# Shaping a nanobody against a cupin

The target is a cupin from Chloroflexota: MKGHIIHIQKWAQPNTPTEADLYAQMAAEGLDPYKWRSNPLDIFQAHDHPYEKVIMVVEGSITFGFPIEGEPTTLYPGDRLDLPHGIMHNAVAGKDGVVCLEAQRPIK

The starting binder is a nanobody (VHH): QVQLVESGGGLVQPGGSLRLSCAASGRDASRFSKLVTAWFRQAPGQGLEAVATISSSGGDTYYADSVKGRFTISRDNSKNTLYLQMNSLRAEDTAVYYCAAVDLYYGALDYWGQGTLVTVSS

Co-folded model of the target and the binder:
């Protein structure tokens, strides 16, 4: 039961997050993030993964939908999503697109 | 539950125009106004290519570089219909065109039409 909950952590600091700060936070947890970007309004089809996914937004915005487990949530720069394995999700990038750092967390 | 049906495909000469329509139907068709909608295409032997996307309200649009300036996406939420106006058509626009929609809130489903063939040939 525990550890299968979608976790969203909103950026709570007064400064604008930098890519380097976000990368360092992920690296400090032993993650190896890669950077990707979308076109504006890109559609990400519903799917799941057999691994945990960690995503942090660097620039722009993206809205995730959780067909089975939760309410849709929009992530802005500095926001983080920890997505347990097997959670079905879809997404749409914001009107200005999105830049993300994404990593897979090894199953413990 | 939303069903999408494309129409308006056909054979057209280079430089010509076509208008594609995508009508939403089914029990939940009124939810069309909540969906982000898009046109995709797939040429023979190729993967899917995103052509154009439009926000649920119609206020924001995005176009692939290959169609920018020639194609116009639009929607009429009162008719639950998505459109693609294709002008200055070229042979490389030959493809099956698919309507797609994303509902992030209700049922959280991605909807796809069955496609309409556009052939641009002399």
């Amino acid at each position: 039961m525990k550890g299968h909950i979608i976790h969203i952590q909103k950026w709570a600091q007064p400064n604008t997050p930098t890519e380097a700060d976000l990368y360092a936070q992920m690296a400090a947890e032993g993650l190896d993030p890669y950077k990707w970007r979308s076109n504006p309004l890109d559609i990400f089809q519903a799917h799941d993964h057999p691994y945990e996914k960690v995503i942090m937004v660097v620039e722009g915005s993206i809205t995730f939908g959780f067909p089975i487990e939760g309410e849709p949530t929009t992530l802005y720069p500095g926001d983080r999503l920890d997505l347990p394995h097997g959670i079905m999700h879809n997404a749409v990038a914001g009107k200005d697109g999105v830049v993300c750092l994404e990593a897979q967390r090894p199953i413990k | 539950q939303v069903q999408l049906v494309e129409s308006g495909g056909g054979l057209v000469q280079p430089g010509g125009s076509l208008r594609l329509s995508c009508a939403a139907s089914g029990r939940d068709a009124s939810r069309f106004s909540k969906l982000v909608t898009a046109w995709f295409r797939q040429a023979p032997g190729q993967g899917l290519e995103a052509v154009a996307t439009i926000s649920s309200s119609g206020g924001d649009t995005y176009y692939a570089d290959s169609v920018k300036g020639r194609f116009t996406i639009s929607r009429d939420n009162s008719k639950n219909t998505l459109y693609l106006q294709m002008n200055s058509l070229r042979a490389e626009d030959t493809a099956v065109y698919y309507c797609a929609a994303v509902d992030l809130y209700y049922g959280a489903l991605d909807y796809w039409g069955q496609g309409t063939l556009v052939t641009v040939s002399s």

The site spans strands and loops of the cupin. The strands offer hydrophobic Leu41, Ile43 and Val92 alongside polar Asn90, while the loops contribute Pro40, Gln45, Pro67, Pro72 and Lys95.

All structures and binding effects here are computed predictions, not experimental measurements. Residues are numbered sequentially along each chain, without an antibody scheme. Each variant is compared with its parent, the best design up to that point.

## CDR3 and CDR2 at the polar contacts

Binder Asp110, in CDR3, lies against target Gln45 and Ala46 and hydrogen-bonds to Asn90 and the Ala46 backbone. What does D110I do?

Result: The variant is predicted to bind far more weakly, and it has no reliable pose. Isoleucine's side chain cannot form either hydrogen bond, which probably explains the loss.

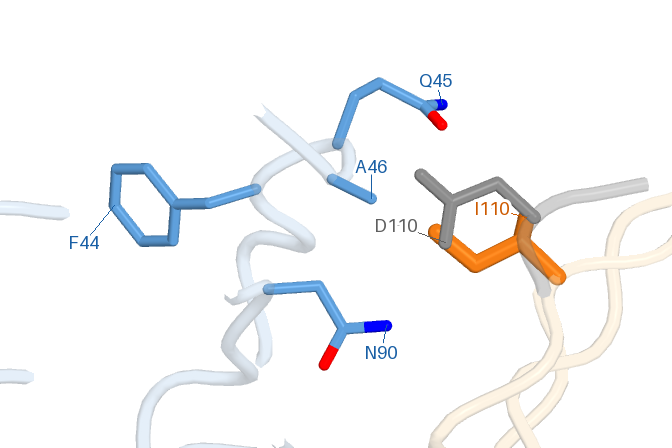
D110I beside target Phe44, Gln45, Ala46 and Asn90, with the old side chain gray, the new one orange and target residues blue. The close-ups each come from a single predicted structure, whose polar contacts are dashed; a bond that most other predictions lack is treated as absent in the text.

Binder Asp60, in CDR2, touches target Lys95. Does lengthening it with D60E matter?

Result: The mutation is predicted to be helpful and is carried forward. Glu60 still touches Lys95, and binder Val102 gains contact with target Asn90. The longer acid may reach the lysine more comfortably, though the contacts do not settle this.

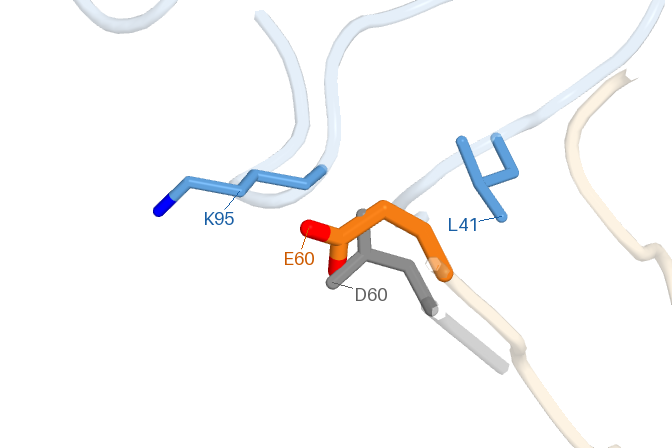
D60E with target Leu41 and Lys95.

Binder Tyr105 rests on target Pro72, Leu109 grazes Asn90, and Asp110 bonds to Ala46 and Asn90. How does Y105D/L109E/D110F fare?

Result: It is predicted to be very harmful, leaving no trustworthy placement. Losing the Asp110 hydrogen bonds is again a plausible cause, but the other mutations may contribute.

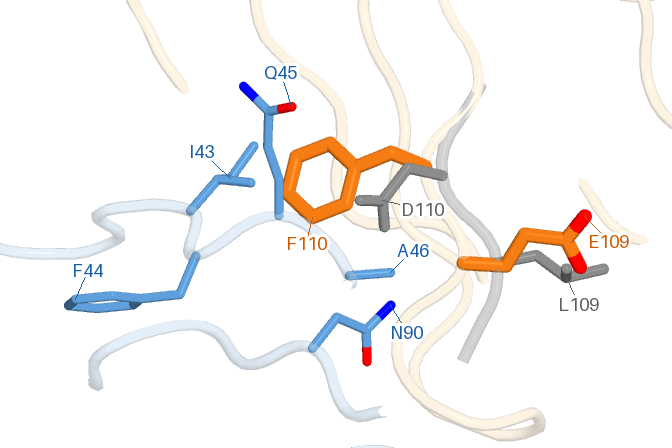
D110F and L109E laid onto the parent's pose, near target Gln45, Ala46 and Asn90.

Binder Tyr62 hydrogen-bonds to target Asn39 and also touches Pro40 and Leu41. What follows from Y62L?

Result: This variant is predicted to bind much more weakly, and its pose is uncertain. Leucine keeps hydrophobic bulk but has no hydroxyl, suggesting that this edge of the site needs a hydrogen-bonding partner.

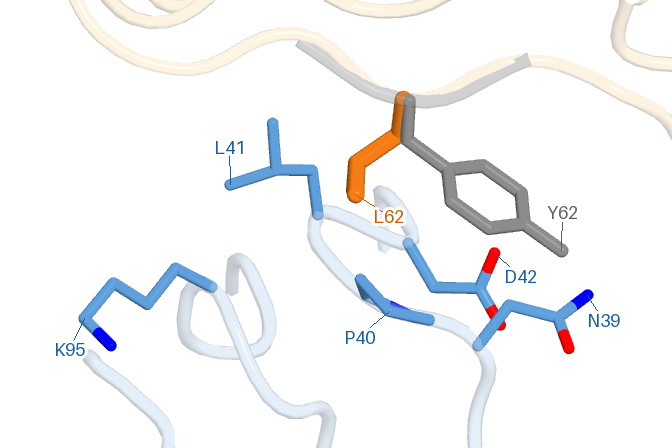
Y62L laid onto the parent's pose, near target Asn39, Pro40 and Leu41.

## The surfaces around target Phe66 and Leu41

Binder Gly107, in CDR3, only brushes target Phe66 and Pro67. What happens when G107V gives it a side chain?

Result: The variant is predicted to bind more tightly and becomes the parent. Val107 contacts target Ala46, Gly65, Phe66, Pro67, Met88, His89 and Asn90, while binder framework residue Phe40 now reaches Ile43. The compact valine probably fills a partly hydrophobic hollow that glycine leaves empty.

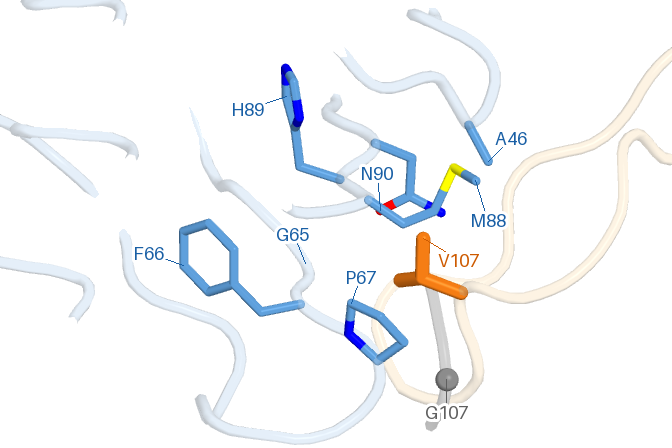
G107V among target Ala46, Gly65, Phe66, Pro67, Met88, His89 and Asn90.

Binder Lys34 has no lasting target contact, Thr53 leans on target Leu41, and Thr61 skims that same leucine. What is the effect of K34S/T53V/T61F?

Result: The combination is predicted to be very harmful, with no dependable pose. Crowding near Leu41 or losing the threonine hydroxyls could be responsible, but these effects cannot be separated.

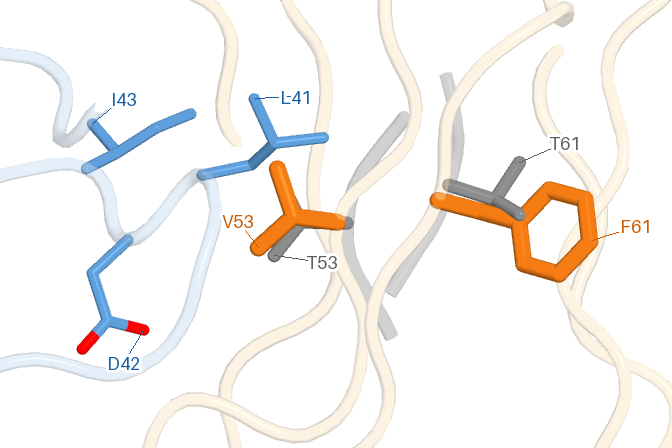
T53V and T61F with target Leu41, Asp42 and Ile43.

Binder Tyr62 bonds to target Asn39 and touches Pro40 and Leu41. In CDR3, Leu109 now has no regular partner and Tyr111 hardly meets target Gln45. Where does Y62S/L109Q/Y111K lead?

Result: This variant is predicted to bind more tightly, and all three mutations are kept. Ser62 hydrogen-bonds to the Pro40 backbone and still touches Pro40 and Leu41. Gln109 meets target Met88, and the Lys111 backbone bonds to Gln45.

No single mutation can take the credit. Still, serine shares with tyrosine the hydroxyl that leucine lacks, so hydrogen bonding may matter more than size at position 62.

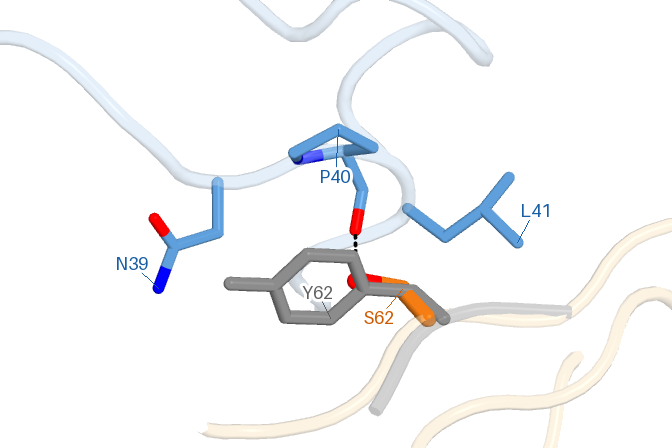
Y62S with target Asn39, Pro40 and Leu41.

## CDR3 and its neighbors across the strands

Binder Val102 sits among target Ile43, Gln45, Asn90 and Val92. How does the site respond to V102F?

Result: The mutation is predicted to be harmful. Phe102 retains only Ile43, binder Val36 and Ala38 lose that residue, and the binder's Ala101 backbone loses its bond to Gln45. New contacts from binder Thr53 to Ile43 and Leu104 to Gly65 do not compensate. The ring likely props the surfaces apart.

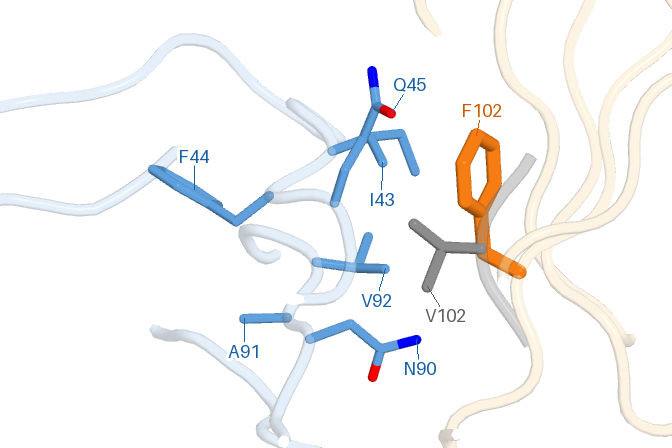
V102F with target Ile43, Gln45, Asn90 and Val92.

Binder Ser62 bonds to the target's Pro40 backbone, and the Asp103 backbone bonds to target Asn90. Binder Tyr105 bonds to target Glu71 while resting on Pro72. What comes of S62Y/D103T/Y105I?

Result: The variant is predicted to bind far more weakly and cannot be placed with confidence. Earlier parents accommodate Tyr62, so suspicion falls more on the CDR3 mutations, including the loss of the Tyr105 side chain, although neither is tested alone.

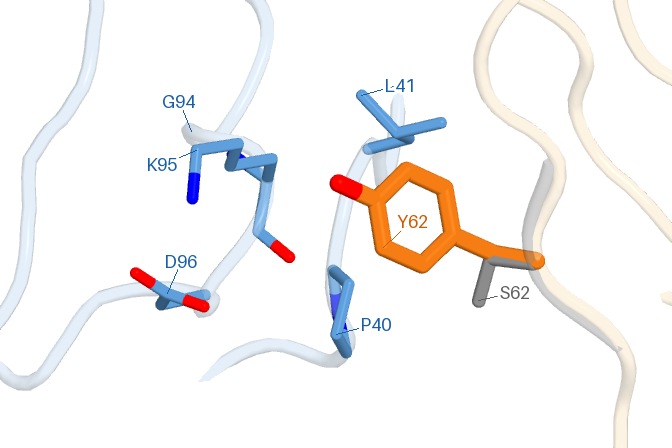
S62Y laid onto the parent's pose, near target Pro40, Leu41 and Lys95.

In this parent, binder Val107 contacts target Gly65, Phe66, Met88, His89 and Asn90. With positions 109 and 111 now changed, what does V107G do?

Result: The reversal is predicted to be harmful. Gly107 forms a backbone-to-backbone hydrogen bond with Phe66, and binder Thr53 and Leu104 gain contacts. However, the valine's packing disappears, binder Ala38 and Phe40 leave target Ile43, and Ala101 loses its bond to Gln45. Valine thus appears to help seat the wider interface.

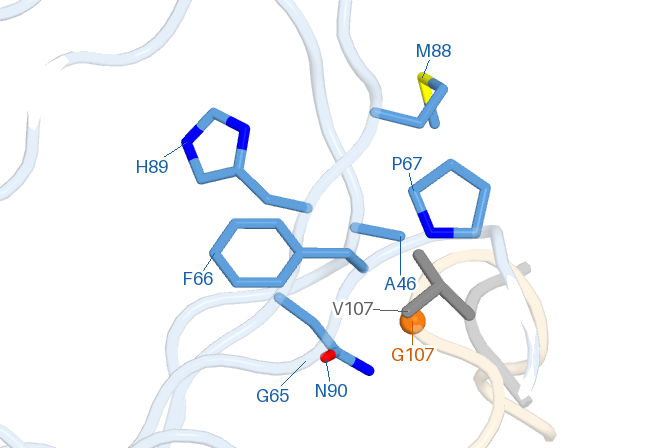
V107G with target Gly65, Phe66, Met88, His89 and Asn90.

Binder Val36 and Val102 both touch target Ile43 and Val92, and Gln109 lies against target Met88. How does V36F/V102L/Q109Y compare?

Result: It is predicted to bind much more weakly, with no credible pose. All three side chains grow, and overfilling the space over Ile43 and Val92 would fit the behavior of V102F.

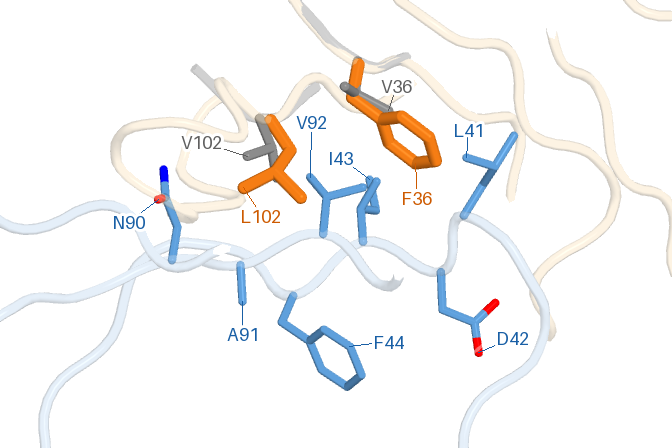
V102L and V36F laid onto the parent's pose, near target Ile43, Asn90 and Val92.

The backbones of binder Ala101 and Asp103 bond to target Gln45 and Asn90 respectively, while Val107 nestles by Phe66 and Met88. What about A101H/D103N/V107H?

Result: These mutations are predicted to be very harmful together, and no clear pose emerges. The histidines may be too bulky or polar for this close approach, though individual effects are unknown.

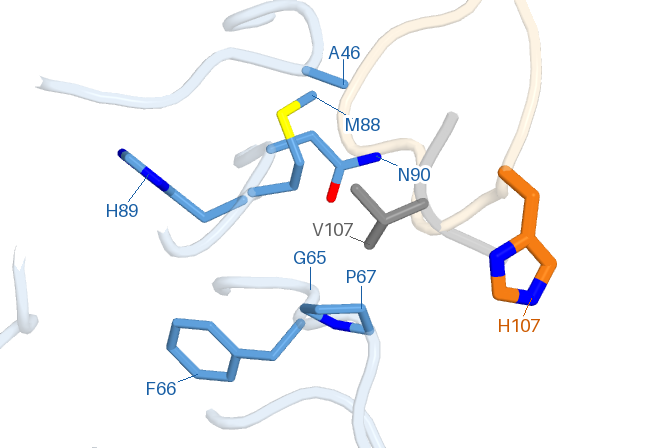
V107H laid onto the parent's pose, near target Phe66, Met88, His89 and Asn90.

## The rim and the hydrophobic center

Binder Ser56, in CDR2, makes no persistent contact with the target. Does S56A change anything?

Result: It is predicted to be harmless, with binding about the same, and the parent keeps serine. Ala56 also has no steady partner, which probably explains the indifference, although binder Tyr105 gains packing against target Glu71.

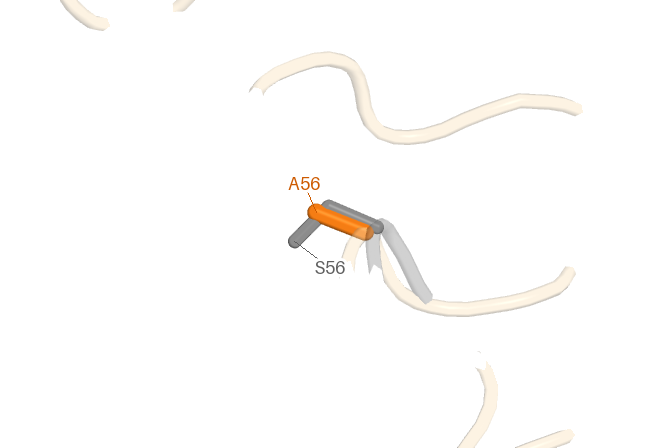
S56A, with no target residue close enough to be drawn.

Binder Ala38 touches target Ile43, Thr53 touches Leu41, and Val102 meets Ile43, Gln45, Asn90 and Val92. What does A38V/T53V/V102F bring?

Result: The variant is predicted to bind far more weakly, and its position on the target is unresolved. V102F is already unfavorable alone, and a larger residue at 38 may add to the crowding at Ile43. The role of T53V remains unclear.

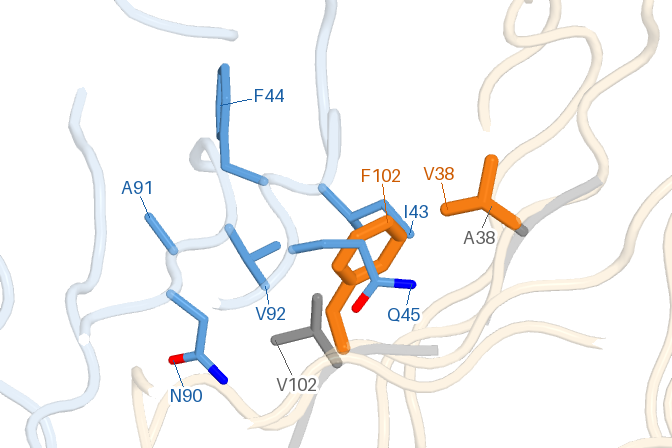
V102F and A38V laid onto the parent's pose, near target Ile43, Gln45, Asn90 and Val92.

## The target loops at Pro72 and Met88

Binder Tyr105 engages target Glu71 and Pro72, Val107 lies by Phe66 and Met88, and the Lys111 backbone bonds to Gln45. How does Y105N/V107G/K111Y turn out?

Result: The set is predicted to be very harmful. Asn105 keeps Pro72 but loses the Glu71 bond, Gly107 only grazes Phe66 and Pro67, and Tyr111 has no stable contact. Binder Ala101 and Val102 also lose Gln45, and Glu60 loses Leu41, though Thr53 gains Ile43. Several CDR3 supports seem to give way together.

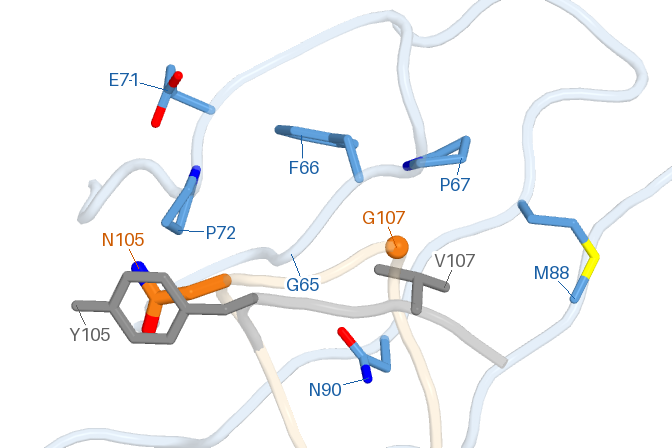
V107G and Y105N with target Phe66, Pro67, Glu71, Pro72 and Met88.

Binder Glu60 touches target Leu41 and Lys95, Leu104 covers Thr63, Pro72, Asn90, Ala91 and Val92, and Gln109 meets Met88. What happens with E60M/L104Y/Q109V?

Result: This variant is predicted to bind much more weakly and lacks a convincing pose. Tyrosine may not fit the leucine's space, and methionine removes a negative charge near Lys95, but neither explanation is isolated.

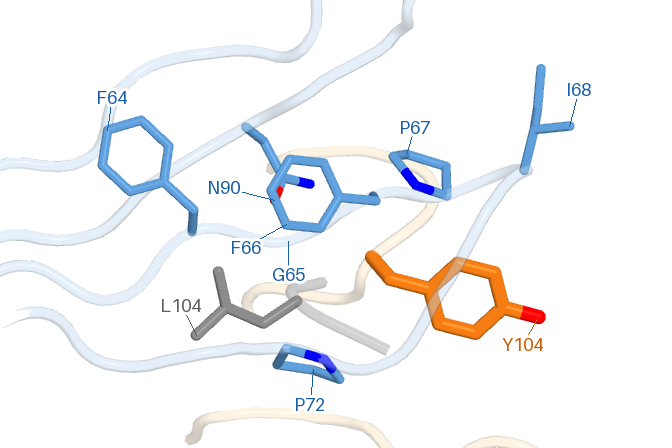
L104Y laid onto the parent's pose, near target Gly65, Phe66, Pro67, Pro72 and Asn90.

## The whole interface

The best design carries D60E/Y62S/G107V/L109Q/Y111K: QVQLVESGGGLVQPGGSLRLSCAASGRDASRFSKLVTAWFRQAPGQGLEAVATISSSGGETSYADSVKGRFTISRDNSKNTLYLQMNSLRAEDTAVYYCAAVDLYYVAQDKWGQGTLVTVSS

It is predicted to bind far more tightly than the starting nanobody, with moderate confidence in the modelled interface.

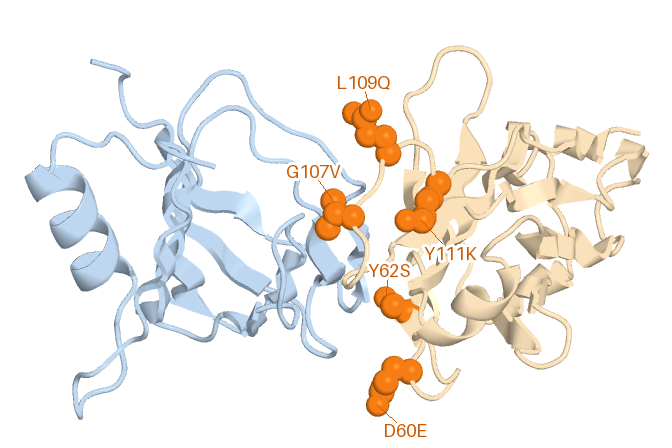
The final complex, with the target pale blue, the binder pale orange and side chains that differ from the start as orange spheres.

The predictions favor compact hydrophobic side chains at the center. Binder Val36, Ala38 and Val102 cover target Ile43, supported by framework Phe40, while Leu104 spans from target Val92 to Pro72. Valine at binder position 107, against target Phe66 and Met88, has the clearest support because it is both added and removed on its own.

Around this center, they favor polar binder residues: glutamate at 60 near target Lys95, a hydroxyl at 62 near Pro40, and aspartate at 110, although its initial contacts are not seen in the final model. Binder Tyr105, Gln109 and Lys111 are supported only by combined mutations. The backbones at binder positions 101, 103 and 111 hydrogen-bond to target Gln45 or Asn90, so the shape of CDR3 appears worth preserving.

The predictions argue against glycine at 107, purely aliphatic replacements at 62 or 110, and an aromatic ring at 102. More tentatively, they disfavor extra bulk elsewhere over target Ile43 and Val92.